User: The target is an HPF/RaiA family ribosome-associated protein from Polynucleobacter.

Target sequence: MNLVLEAGGVIEPEFKVFVQNRVQFSLKKLFWLVHKIKVKYSVEVHSRTACNQICSIEIQTVNCRPIEVSITAKDQRTALEMGLRKIHKLLQKTFHQSQQYGRISRRILR

Starting antibody Fv, numbered sequentially along each chain: VH: EVQLQQSGPELVQPGASVKISCKTSGYSITLRATHWVKQSHGKSLEWIGGIMPLFDATSYKQSFKDKATLTVDKSSSTAYMELNSLTSEDSAVYYCATDIGDYWGQGTLVTVSA VL: DILLTQSPAILSVSPGERVSFSCRASQSVLSGLHWFQQRINGSPRLLIEYASRLESGIPSRFSGSGSGTDFTLTINSVESEDIADYYCQQSLQRPMTFGSGTKLEIK

Predicted starting complex, target first:
Amino acid sequence: MNLVLEAGGVIEPEFKVFVQNRVQFSLKKLFWLVHKIKVKYSVEVHSRTACNQICSIEIQTVNCRPIEVSITAKDQRTALEMGLRKIHKLLQKTFHQSQQYGRISRRILR
Amino acid sequence: EVQLQQSGPELVQPGASVKISCKTSGYSITLRATHWVKQSHGKSLEWIGGIMPLFDATSYKQSFKDKATLTVDKSSSTAYMELNSLTSEDSAVYYCATDIGDYWGQGTLVTVSA
Amino acid sequence: DILLTQSPAILSVSPGERVSFSCRASQSVLSGLHWFQQRINGSPRLLIEYASRLESGIPSRFSGSGSGTDFTLTINSVESEDIADYYCQQSLQRPMTFGSGTKLEIK
């Protein structure tokens, strides 16, 4: 797995560590399904509200198909947390049934 | 630019141990998995195991669980593989590689003398 | 463990010919199959990731196709620099596994 953090401006070292810790916590049981995770921050164009921070999370999985989410929130930490919850759910859904039912019949595993 | 530089060739006696280094540059060793691969003379490649420091996680092929030990020194950006209780069947070229094999070290020849 | 069977063991062709390498998996690996080139005394070099995605810096004469269990690497017009061993690798399941390889020879 490869973790990449991108932003349009300077990212504080403390925030880089925060992102790494949150990814570690969120994907602890699922990271073997992930080849690359990219976390990208931007600011919503023309927004005058406090809710203008965009966190985009793109995952390249073991089957090549990317999973991507984009969350807008009031701050970067909130946007990341919401994005990682959504990513965790999507990864579980994509790979869940191969291990729990004893028969592999879903087209993702084929 | 991503580079993986491995330690030099090893000539060792049966029963000894060897520790192979893989010094990395151009990326954070913490944020990228390192895999180790064996290639015996004239044979295919065999995955030994992988280490992902961000998750403090190591995974081994079952046949190597008692043979190989993978570690990372973050301060020197160096991955290590230790092979113990060497036999002639352990004579091979050993590679370190990133992720799915995006980048490879130059290989380390290990020769176990009869 | 997922067994990858490569055929044939040796391909011998003339420069400019089209050549295809076969890799068959013992069970579906979806698109999680990758192709590597290894020249004599060299390290493996990634050519194709995820069955069909050409790596940056690899000549466009290389292409990959397939999904599930049957995969093909193709060189459109073989050049002398393509003399090497070619391996497929699956990354869908641990342990990751490699094919036995196909040696390309140029007449």
């Amino acid at each position: 797995m490869n973790l990449v953090l991108e932003a349009g401006g300077v990212i504080e070292p403390e925030f880089k560590v925060f992102v790494q810790n949150r990814v570690q916590f969120s994907l602890k049981k699922l990271f073997w399904l992930v080849h690359k995770i990219k976390v990208k921050y931007s600011v919503e164009v023309h927004s005058r509200t406090a809710c203008n921070q965009i966190c985009s999370i793109e995952i390249q999985t073991v089957n090549c198909r990317p999973i991507e989410v984009s969350i807008t929130a009031k701050d970067q930490r909130t946007a990341l947390e919401m994005g990682l919850r959504k990513i965790h759910k999507l990864l579980q859904k994509t790979f869940h049934q191969s291990q729990q039912y004893g028969r592999i019949s879903r087209r993702i595993l084929r | 630019e991503v580079q993986l530089q491995q330690s030099g060739p090893e000539l060792v006696q049966p029963g000894a141990s060897v520790k192979i280094s893989c010094k990395t540059s151009g990326y954070s060793i913490t944020l990228r998995a390192t895999h180790w691969v064996k290639q015996s003379h004239g044979k295919s490649l065999e995955w030994i195991g992988g280490i992902m420091p961000l998750f403090d996680a190591t995974s081994y092929k079952q046949s190597f669980k008692d043979k190989a030990t993978l570690t990372v020194d973050k301060s020197s950006s160096t991955a290590y593989m230790e092979l113990n209780s060497l036999t002639s069947e352990d004579s091979a070229v050993y590679y370190c590689a990133t992720d799915i094999g995006d980048y490879w070290g130059q290989g380390t020849l290990v020769t176990v003398s009869a | 463990d997922i067994l990858l069977t490569q055929s044939p063991a040796i391909l011998s062709v003339s420069p400019g010919e089209r050549v295809s390498f076969s890799c068959r998996a013992s069970q579906s690996v979806l698109s999680g199959l990758h192709w590597f080139q290894q020249r004599i005394n060299g390290s493996p070099r990634l050519l194709i990731e995820y069955a069909s995605r050409l790596e940056s810096g690899i000549p466009s004469r290389f292409s990959g196709s397939g999904s599930g269990t049957d995969f093909t690497l193709t060189i459109n017009s073989v050049e002398s620099e393509d003399i090497a061993d070619y391996y497929c690798q699956q990354s869908l399941q641990r342990p990751m596994t490699f094919g036995s390889g196909t040696k390309l020879e140029i007449k």

Model: All structures and binding outcomes here are computed, not measured.

User: What do heavy-chain R32L and F55I, with light-chain L30V, do to affinity?

Model: They sharply reduce predicted affinity, leaving no reliable pose. Originally, heavy-chain R32 rests on target N2, light-chain L30 on target N63, and heavy-chain F55 in CDR-H2 on target M1, Q24, L27, K28 and F31. Isoleucine may cover that broad patch poorly, but the swaps cannot be judged separately.

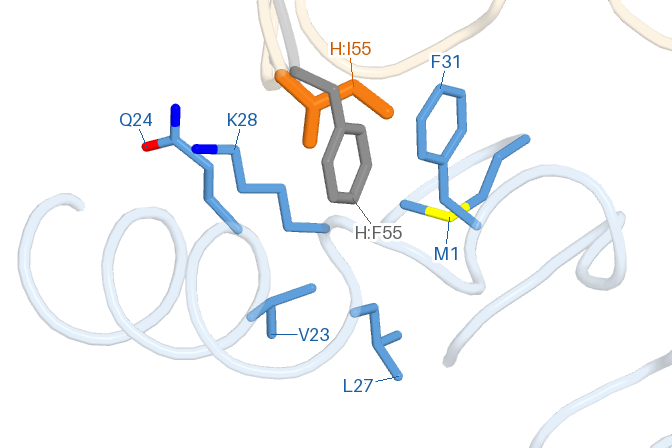
Heavy-chain F55I overlaid on the earlier pose near target M1, L27 and F31, with the old side chain gray, the new orange and target residues blue. Each close-up shows one of several predicted models, with close polar atoms joined by dashes; some don't hold up in repeat predictions, and the text doesn't count them.

User: With heavy-chain D99E, does the binder become less sticky?

Model: No, it is predicted to be far stickier, and this becomes the running best. In CDR-H3, aspartate grazes target M1 and N2, while glutamate grazes M1 and H35. Its longer reach may suit the positively charged N-terminus, though such light contacts hardly explain the gain.

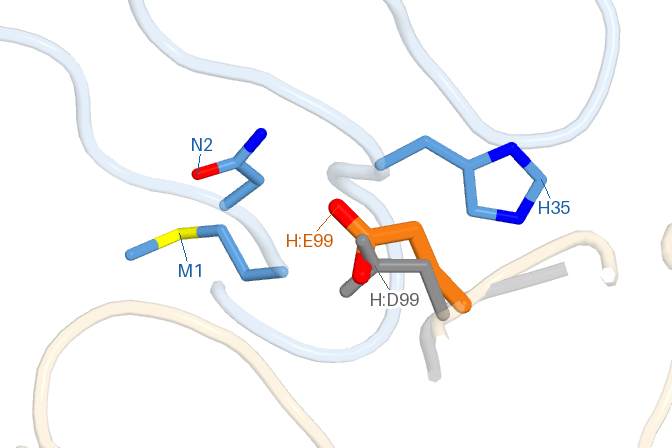
Heavy-chain D99E beside target M1, N2 and H35.

User: True or false: light-chain L30W would boost affinity.

Model: False; predicted affinity stays about level, so the swap is not kept. Tryptophan retains this CDR-L1 position's contact with target N63 and adds S98, apparently without benefit.

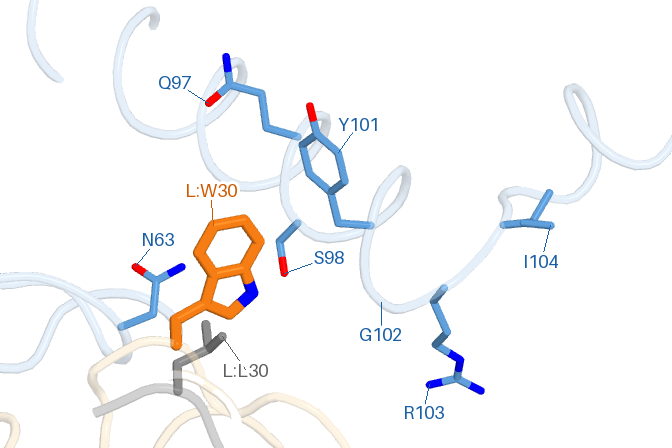
Light-chain L30W near target N63 and S98.

User: What do heavy-chain A57G and S59K do to affinity?

Model: They raise it in the prediction, giving a new running best. In CDR-H2, alanine rests on target F31, whereas glycine only brushes F31 and W32. Serine has no stable contact in the preceding design, but lysine lies against W32, and long cationic side chains often suit aromatic rings. Heavy-chain F55 also gains target V23. Neither swap can claim the credit alone.

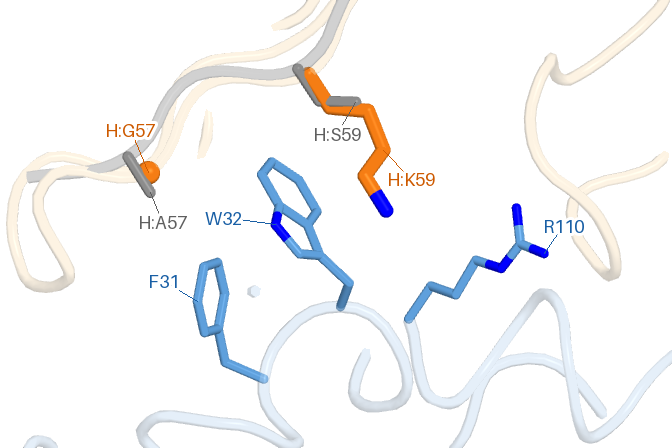
Heavy-chain A57G and S59K beside target F31 and W32.

User: With heavy-chain G50I and L54I, plus light-chain Y50L, is the binder less sticky?

Model: Yes, far less by prediction, with no dependable pose. Before the swaps, heavy-chain G50 skims target W32, and heavy-chain L54 lies against target Q20 and Q24. Light-chain Y50 in CDR-L2 hydrogen-bonds to target H35 and the T61 backbone, which leucine's side chain cannot do. Any of these changes could be responsible.

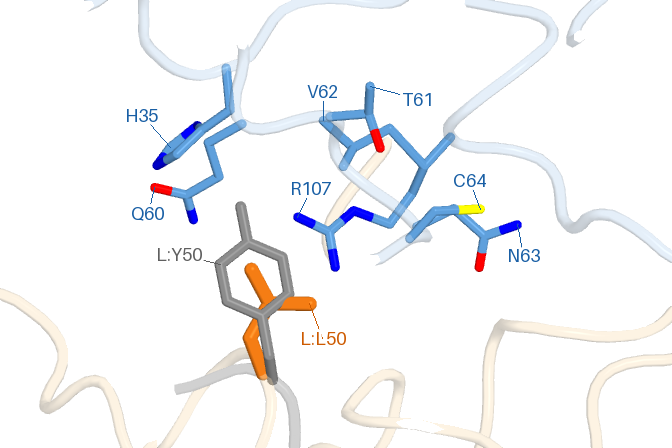
Light-chain Y50L near target H35, T61, N63 and C64.

User: True or false: heavy-chain G57S would boost affinity.

Model: False; predicted affinity drops steeply, and the pose becomes uncertain. Glycine only brushes target F31 and W32. Since alanine fits here earlier, size alone is an unlikely cause; a hydroxyl may be unwelcome beside these rings.

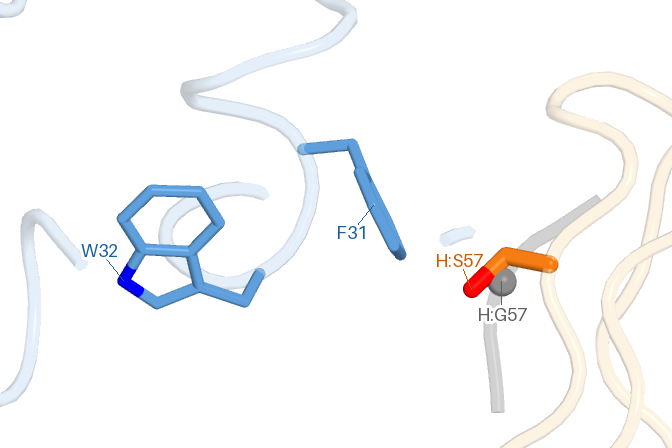
Heavy-chain G57S beside target F31 and W32.

User: What do heavy-chain T58R and light-chain R94F do to affinity?

Model: They greatly reduce modelled affinity. Heavy-chain position 58 only grazes target W32 with either side chain. In CDR-L3, phenylalanine settles against W32, which arginine just skims. Despite some added packing, heavy-chain E99 loses the hydrogen bond it by now makes to the target M1 backbone, and its contact with target H35.

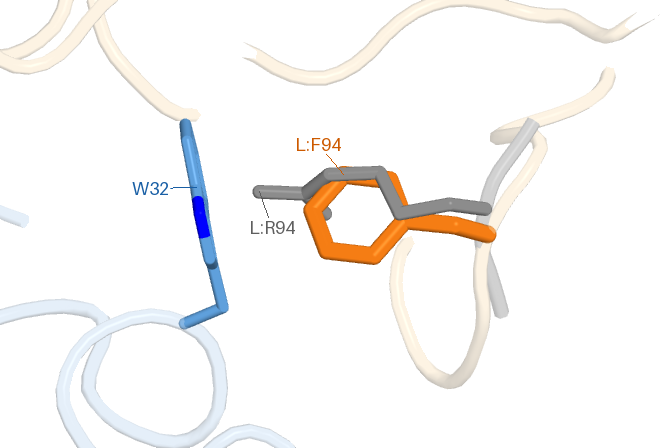
Light-chain R94F beside target W32.

User: With light-chain R94F alone, is the binder less sticky?

Model: Yes, it is predicted to be much less sticky. Phenylalanine again meets target W32, as does heavy-chain M52, and light-chain S31 gains target C64. However, heavy-chain E99 leaves target H35 and light-chain Y50 leaves target N63. In this setting, the ring seems to shift the binder at the expense of other contacts.

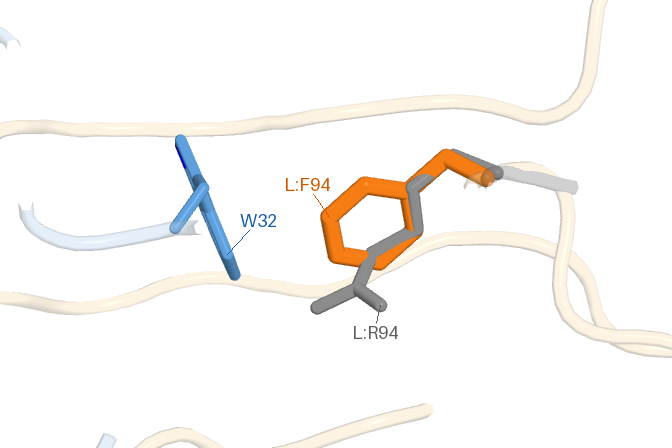
Light-chain R94F on its own, near target W32.

User: True or false: heavy-chain A33V and F55L, with light-chain Y50N, would boost affinity.

Model: False; computed affinity falls a long way, and no convincing pose emerges. Heavy-chain A33 normally forms a backbone hydrogen bond with target M1, which a branched valine might disturb. The other swaps remove aromatic rings from the target's F31 and H35 patches, so the cause is unresolved.

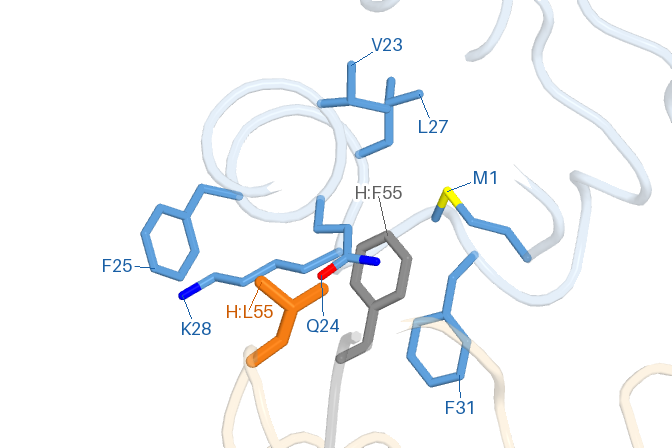
Heavy-chain F55L near target M1, V23, L27 and F31.

User: What does heavy-chain L54F do to affinity?

Model: It reduces predicted affinity substantially. Phenylalanine keeps leucine's contacts with target Q20 and Q24, including the hydrogen bond from its backbone to Q24, and adds L3 and V23. But heavy-chain F55 loses V23, suggesting that the adjacent rings compete for space.

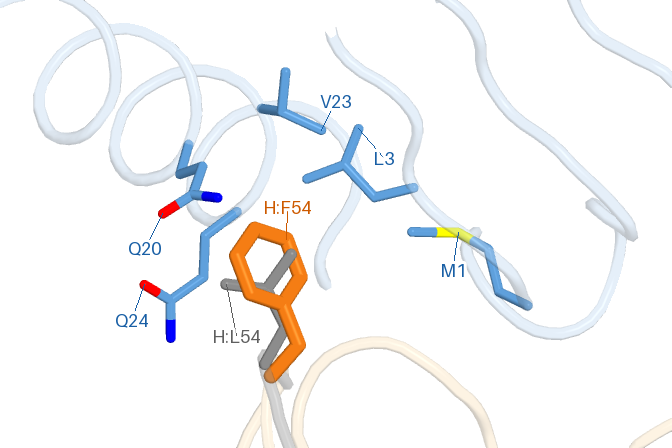
Heavy-chain L54F near target L3, Q20, V23 and Q24.

User: With heavy-chain R32N and F55L, plus light-chain L92Y, is the binder less sticky?

Model: Yes, much less in the model, which cannot place it reliably. In the running best, heavy-chain R32 meets target N2, and light-chain L92 meets target V62, N63 and I108. Losing the broad packing of heavy-chain F55 is again a suspect, though it is not isolated.

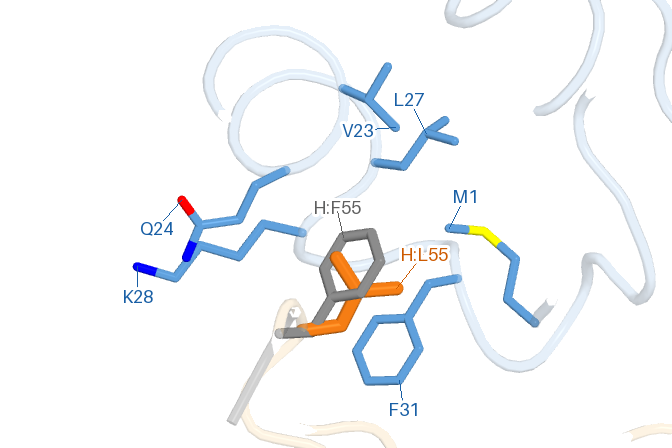
Heavy-chain F55L overlaid on the earlier pose near target M1, L27 and F31.

User: True or false: light-chain Y50S would boost affinity.

Model: False; predicted affinity is about the same, and tyrosine stays. Serine keeps target C64 but gives up H35, T61 and N63. Heavy-chain E99 and light-chain S91 now hydrogen-bond to target H35, which may compensate.

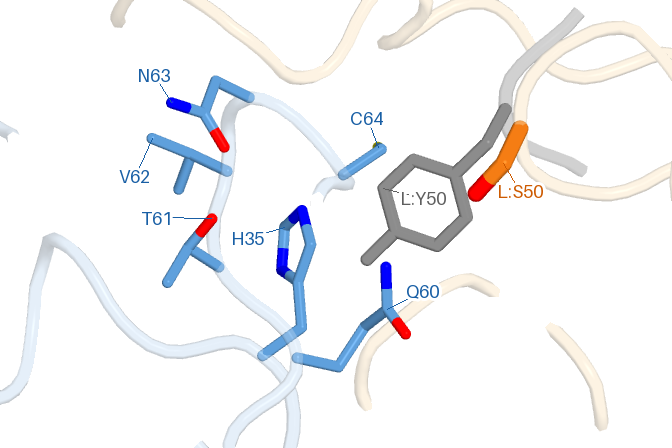
Light-chain Y50S near target H35, T61, N63 and C64.

User: What do heavy-chain M52P and F55M, with light-chain S91Y, do to affinity?

Model: They cut predicted affinity heavily, leaving the pose in doubt. Heavy-chain M52 and F55 both cover target M1 and F31 beforehand, while light-chain S91 skims target H35 and V62. Proline could distort CDR-H2, methionine lacks a flat ring, and tyrosine could crowd its site.

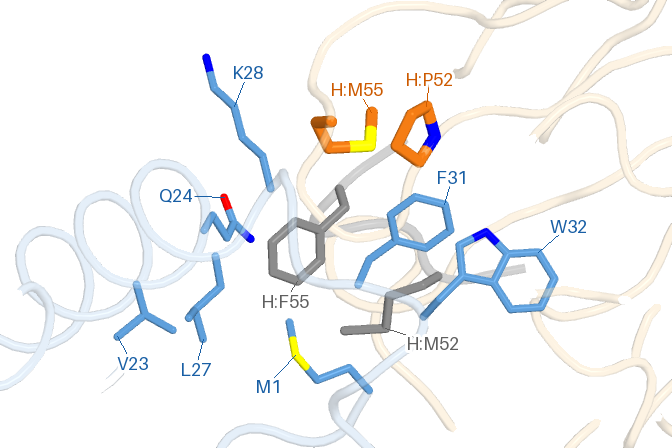
Heavy-chain F55M and M52P near target M1, L27 and F31.

User: With light-chain L30G, S31G and R94F, is the binder less sticky?

Model: No, it is predicted to be stickier, and becomes the running best. Light-chain G30 only brushes target N63, where leucine packs, but G31 turns serine's faint touch into a hydrogen bond from its backbone to N63. Light-chain F94 rests on target W32, and light-chain Y50 gains target Q60. Since R94F alone is unfavorable, the glycines may let CDR-L1 adjust to the fit the ring imposes.

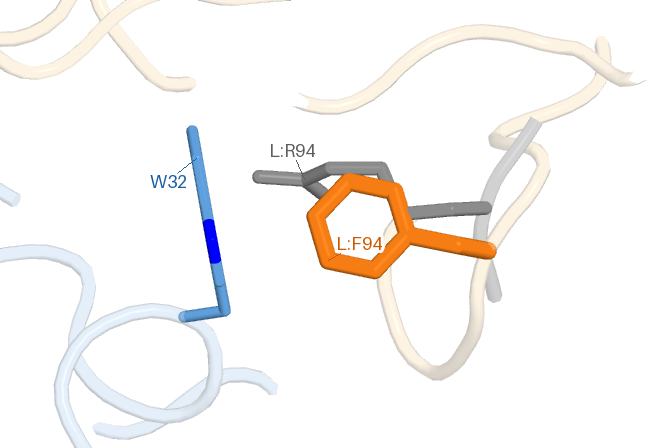
Light-chain R94F next to target W32.

User: True or false: heavy-chain T58F, with light-chain Y50H and R53S, would boost affinity.

Model: False; modelled affinity goes far down, without a trustworthy pose. Heavy-chain T58 only skims target W32, but light-chain R53 hydrogen-bonds to target Q60, and light-chain Y50 to target H35 and T61. Shortening both CDR-L2 side chains may break these links, though T58F could also contribute.

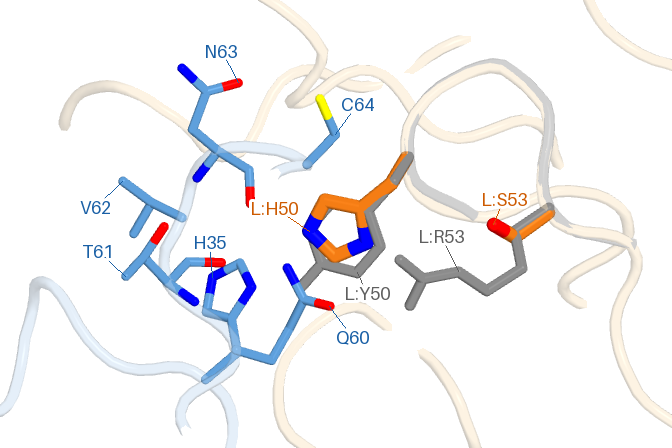
Light-chain Y50H and R53S overlaid on the earlier pose near target H35, Q60 and T61.

User: What does heavy-chain K59I do to affinity?

Model: It reduces predicted affinity markedly. Isoleucine, like lysine, lies against target W32, and heavy-chain H35 joins it there, but light-chain L92 loses target V62. Lysine's charge or flexibility may matter more than simple hydrophobic contact.

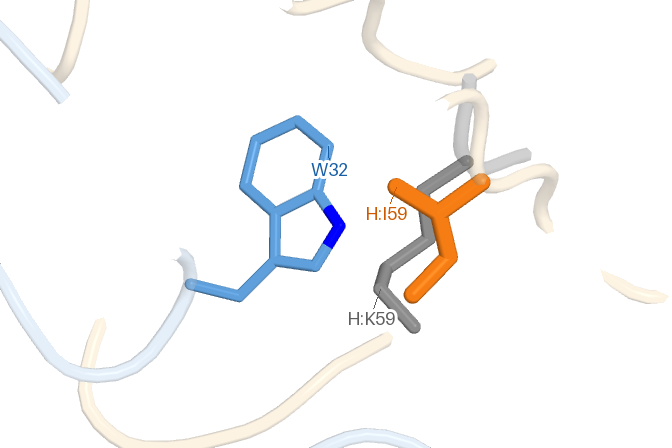
Heavy-chain K59I beside target W32.

User: With light-chain Y50S and E55K, is the binder less sticky?

Model: No, it is predicted to be about equally sticky, and neither swap is kept. Light-chain position 55 has no lasting target contact either way. Serine again retains only target C64, while heavy-chain E99 and light-chain S91 take over hydrogen bonding to target H35. Light-chain G31 loses its bond to target N63.

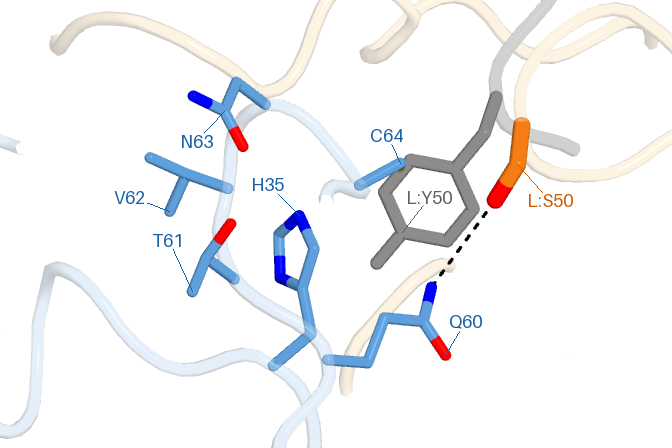
Light-chain Y50S near target H35, Q60, N63 and C64.

User: True or false: heavy-chain E99D, with light-chain S91G and F94L, would boost affinity.

Model: False; predicted affinity falls sharply. Glutamate bonds to the target M1 backbone and rests on H35, whereas aspartate only grazes M1 and N2. Light-chain position 91 still skims target H35 and V62, but L94 loses hold of target W32, and light-chain Y50 loses its bond to target H35. The earlier gain from D99E suggests that reversing it explains part of the drop.

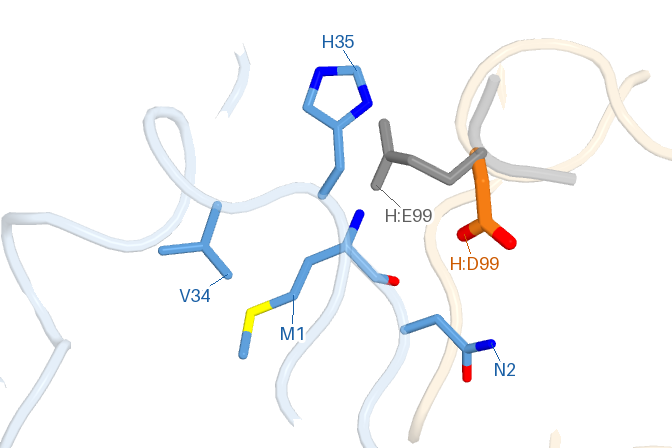
Heavy-chain E99D near target M1, N2 and H35.

User: Which design is best overall?

Model: The one carrying heavy-chain A57G, S59K and D99E with light-chain L30G, S31G and R94F. It is predicted to bind far better than the start, with a confidently modelled interface.

Final sequence: VH: EVQLQQSGPELVQPGASVKISCKTSGYSITLRATHWVKQSHGKSLEWIGGIMPLFDGTKYKQSFKDKATLTVDKSSSTAYMELNSLTSEDSAVYYCATEIGDYWGQGTLVTVSA VL: DILLTQSPAILSVSPGERVSFSCRASQSVGGGLHWFQQRINGSPRLLIEYASRLESGIPSRFSGSGSGTDFTLTINSVESEDIADYYCQQSLQFPMTFGSGTKLEIK

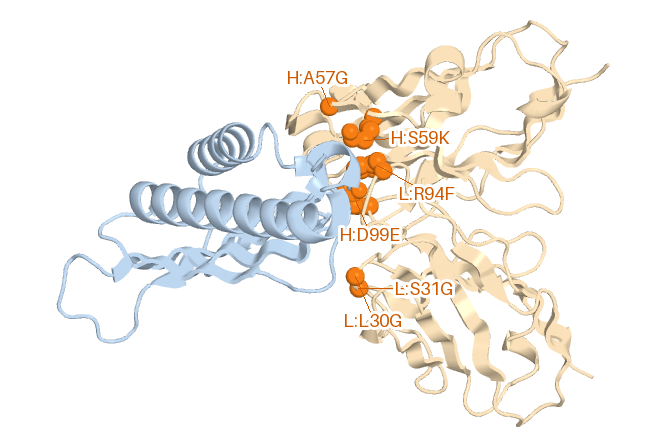
The final complex, with the target pale blue, the binder pale orange and side chains that differ from the start as orange spheres.

User: What does this target want from a binder?

Model: At the target's N-terminus, the predictions favor backbone pairing from heavy-chain L31 and A33, with heavy-chain R32 against target N2. They prefer glutamate to aspartate at heavy-chain 99, reaching target M1 and H35, with heavy-chain I100 also covering that histidine.

The target's helical face from V23 to F31 suits hydrophobic heavy-chain M52, L54 and F55. Every variant replacing F55 fares poorly, although always alongside other swaps. Around target F31 and W32, the predictions favor heavy-chain G57 with K59, and light-chain F94 when accompanied by glycines at light-chain 30 and 31.

Across target Q60 to C64, they favor hydrogen bonds from light-chain G31, Y50 and R53, with packing from light-chain L92. Serine can replace that tyrosine, apparently because other residues take over bonding to target H35.

The swaps to avoid, by prediction, are heavy-chain L54F, G57S and K59I, and light-chain R94F alone. Extra bulk seems useful only when the neighboring contacts survive.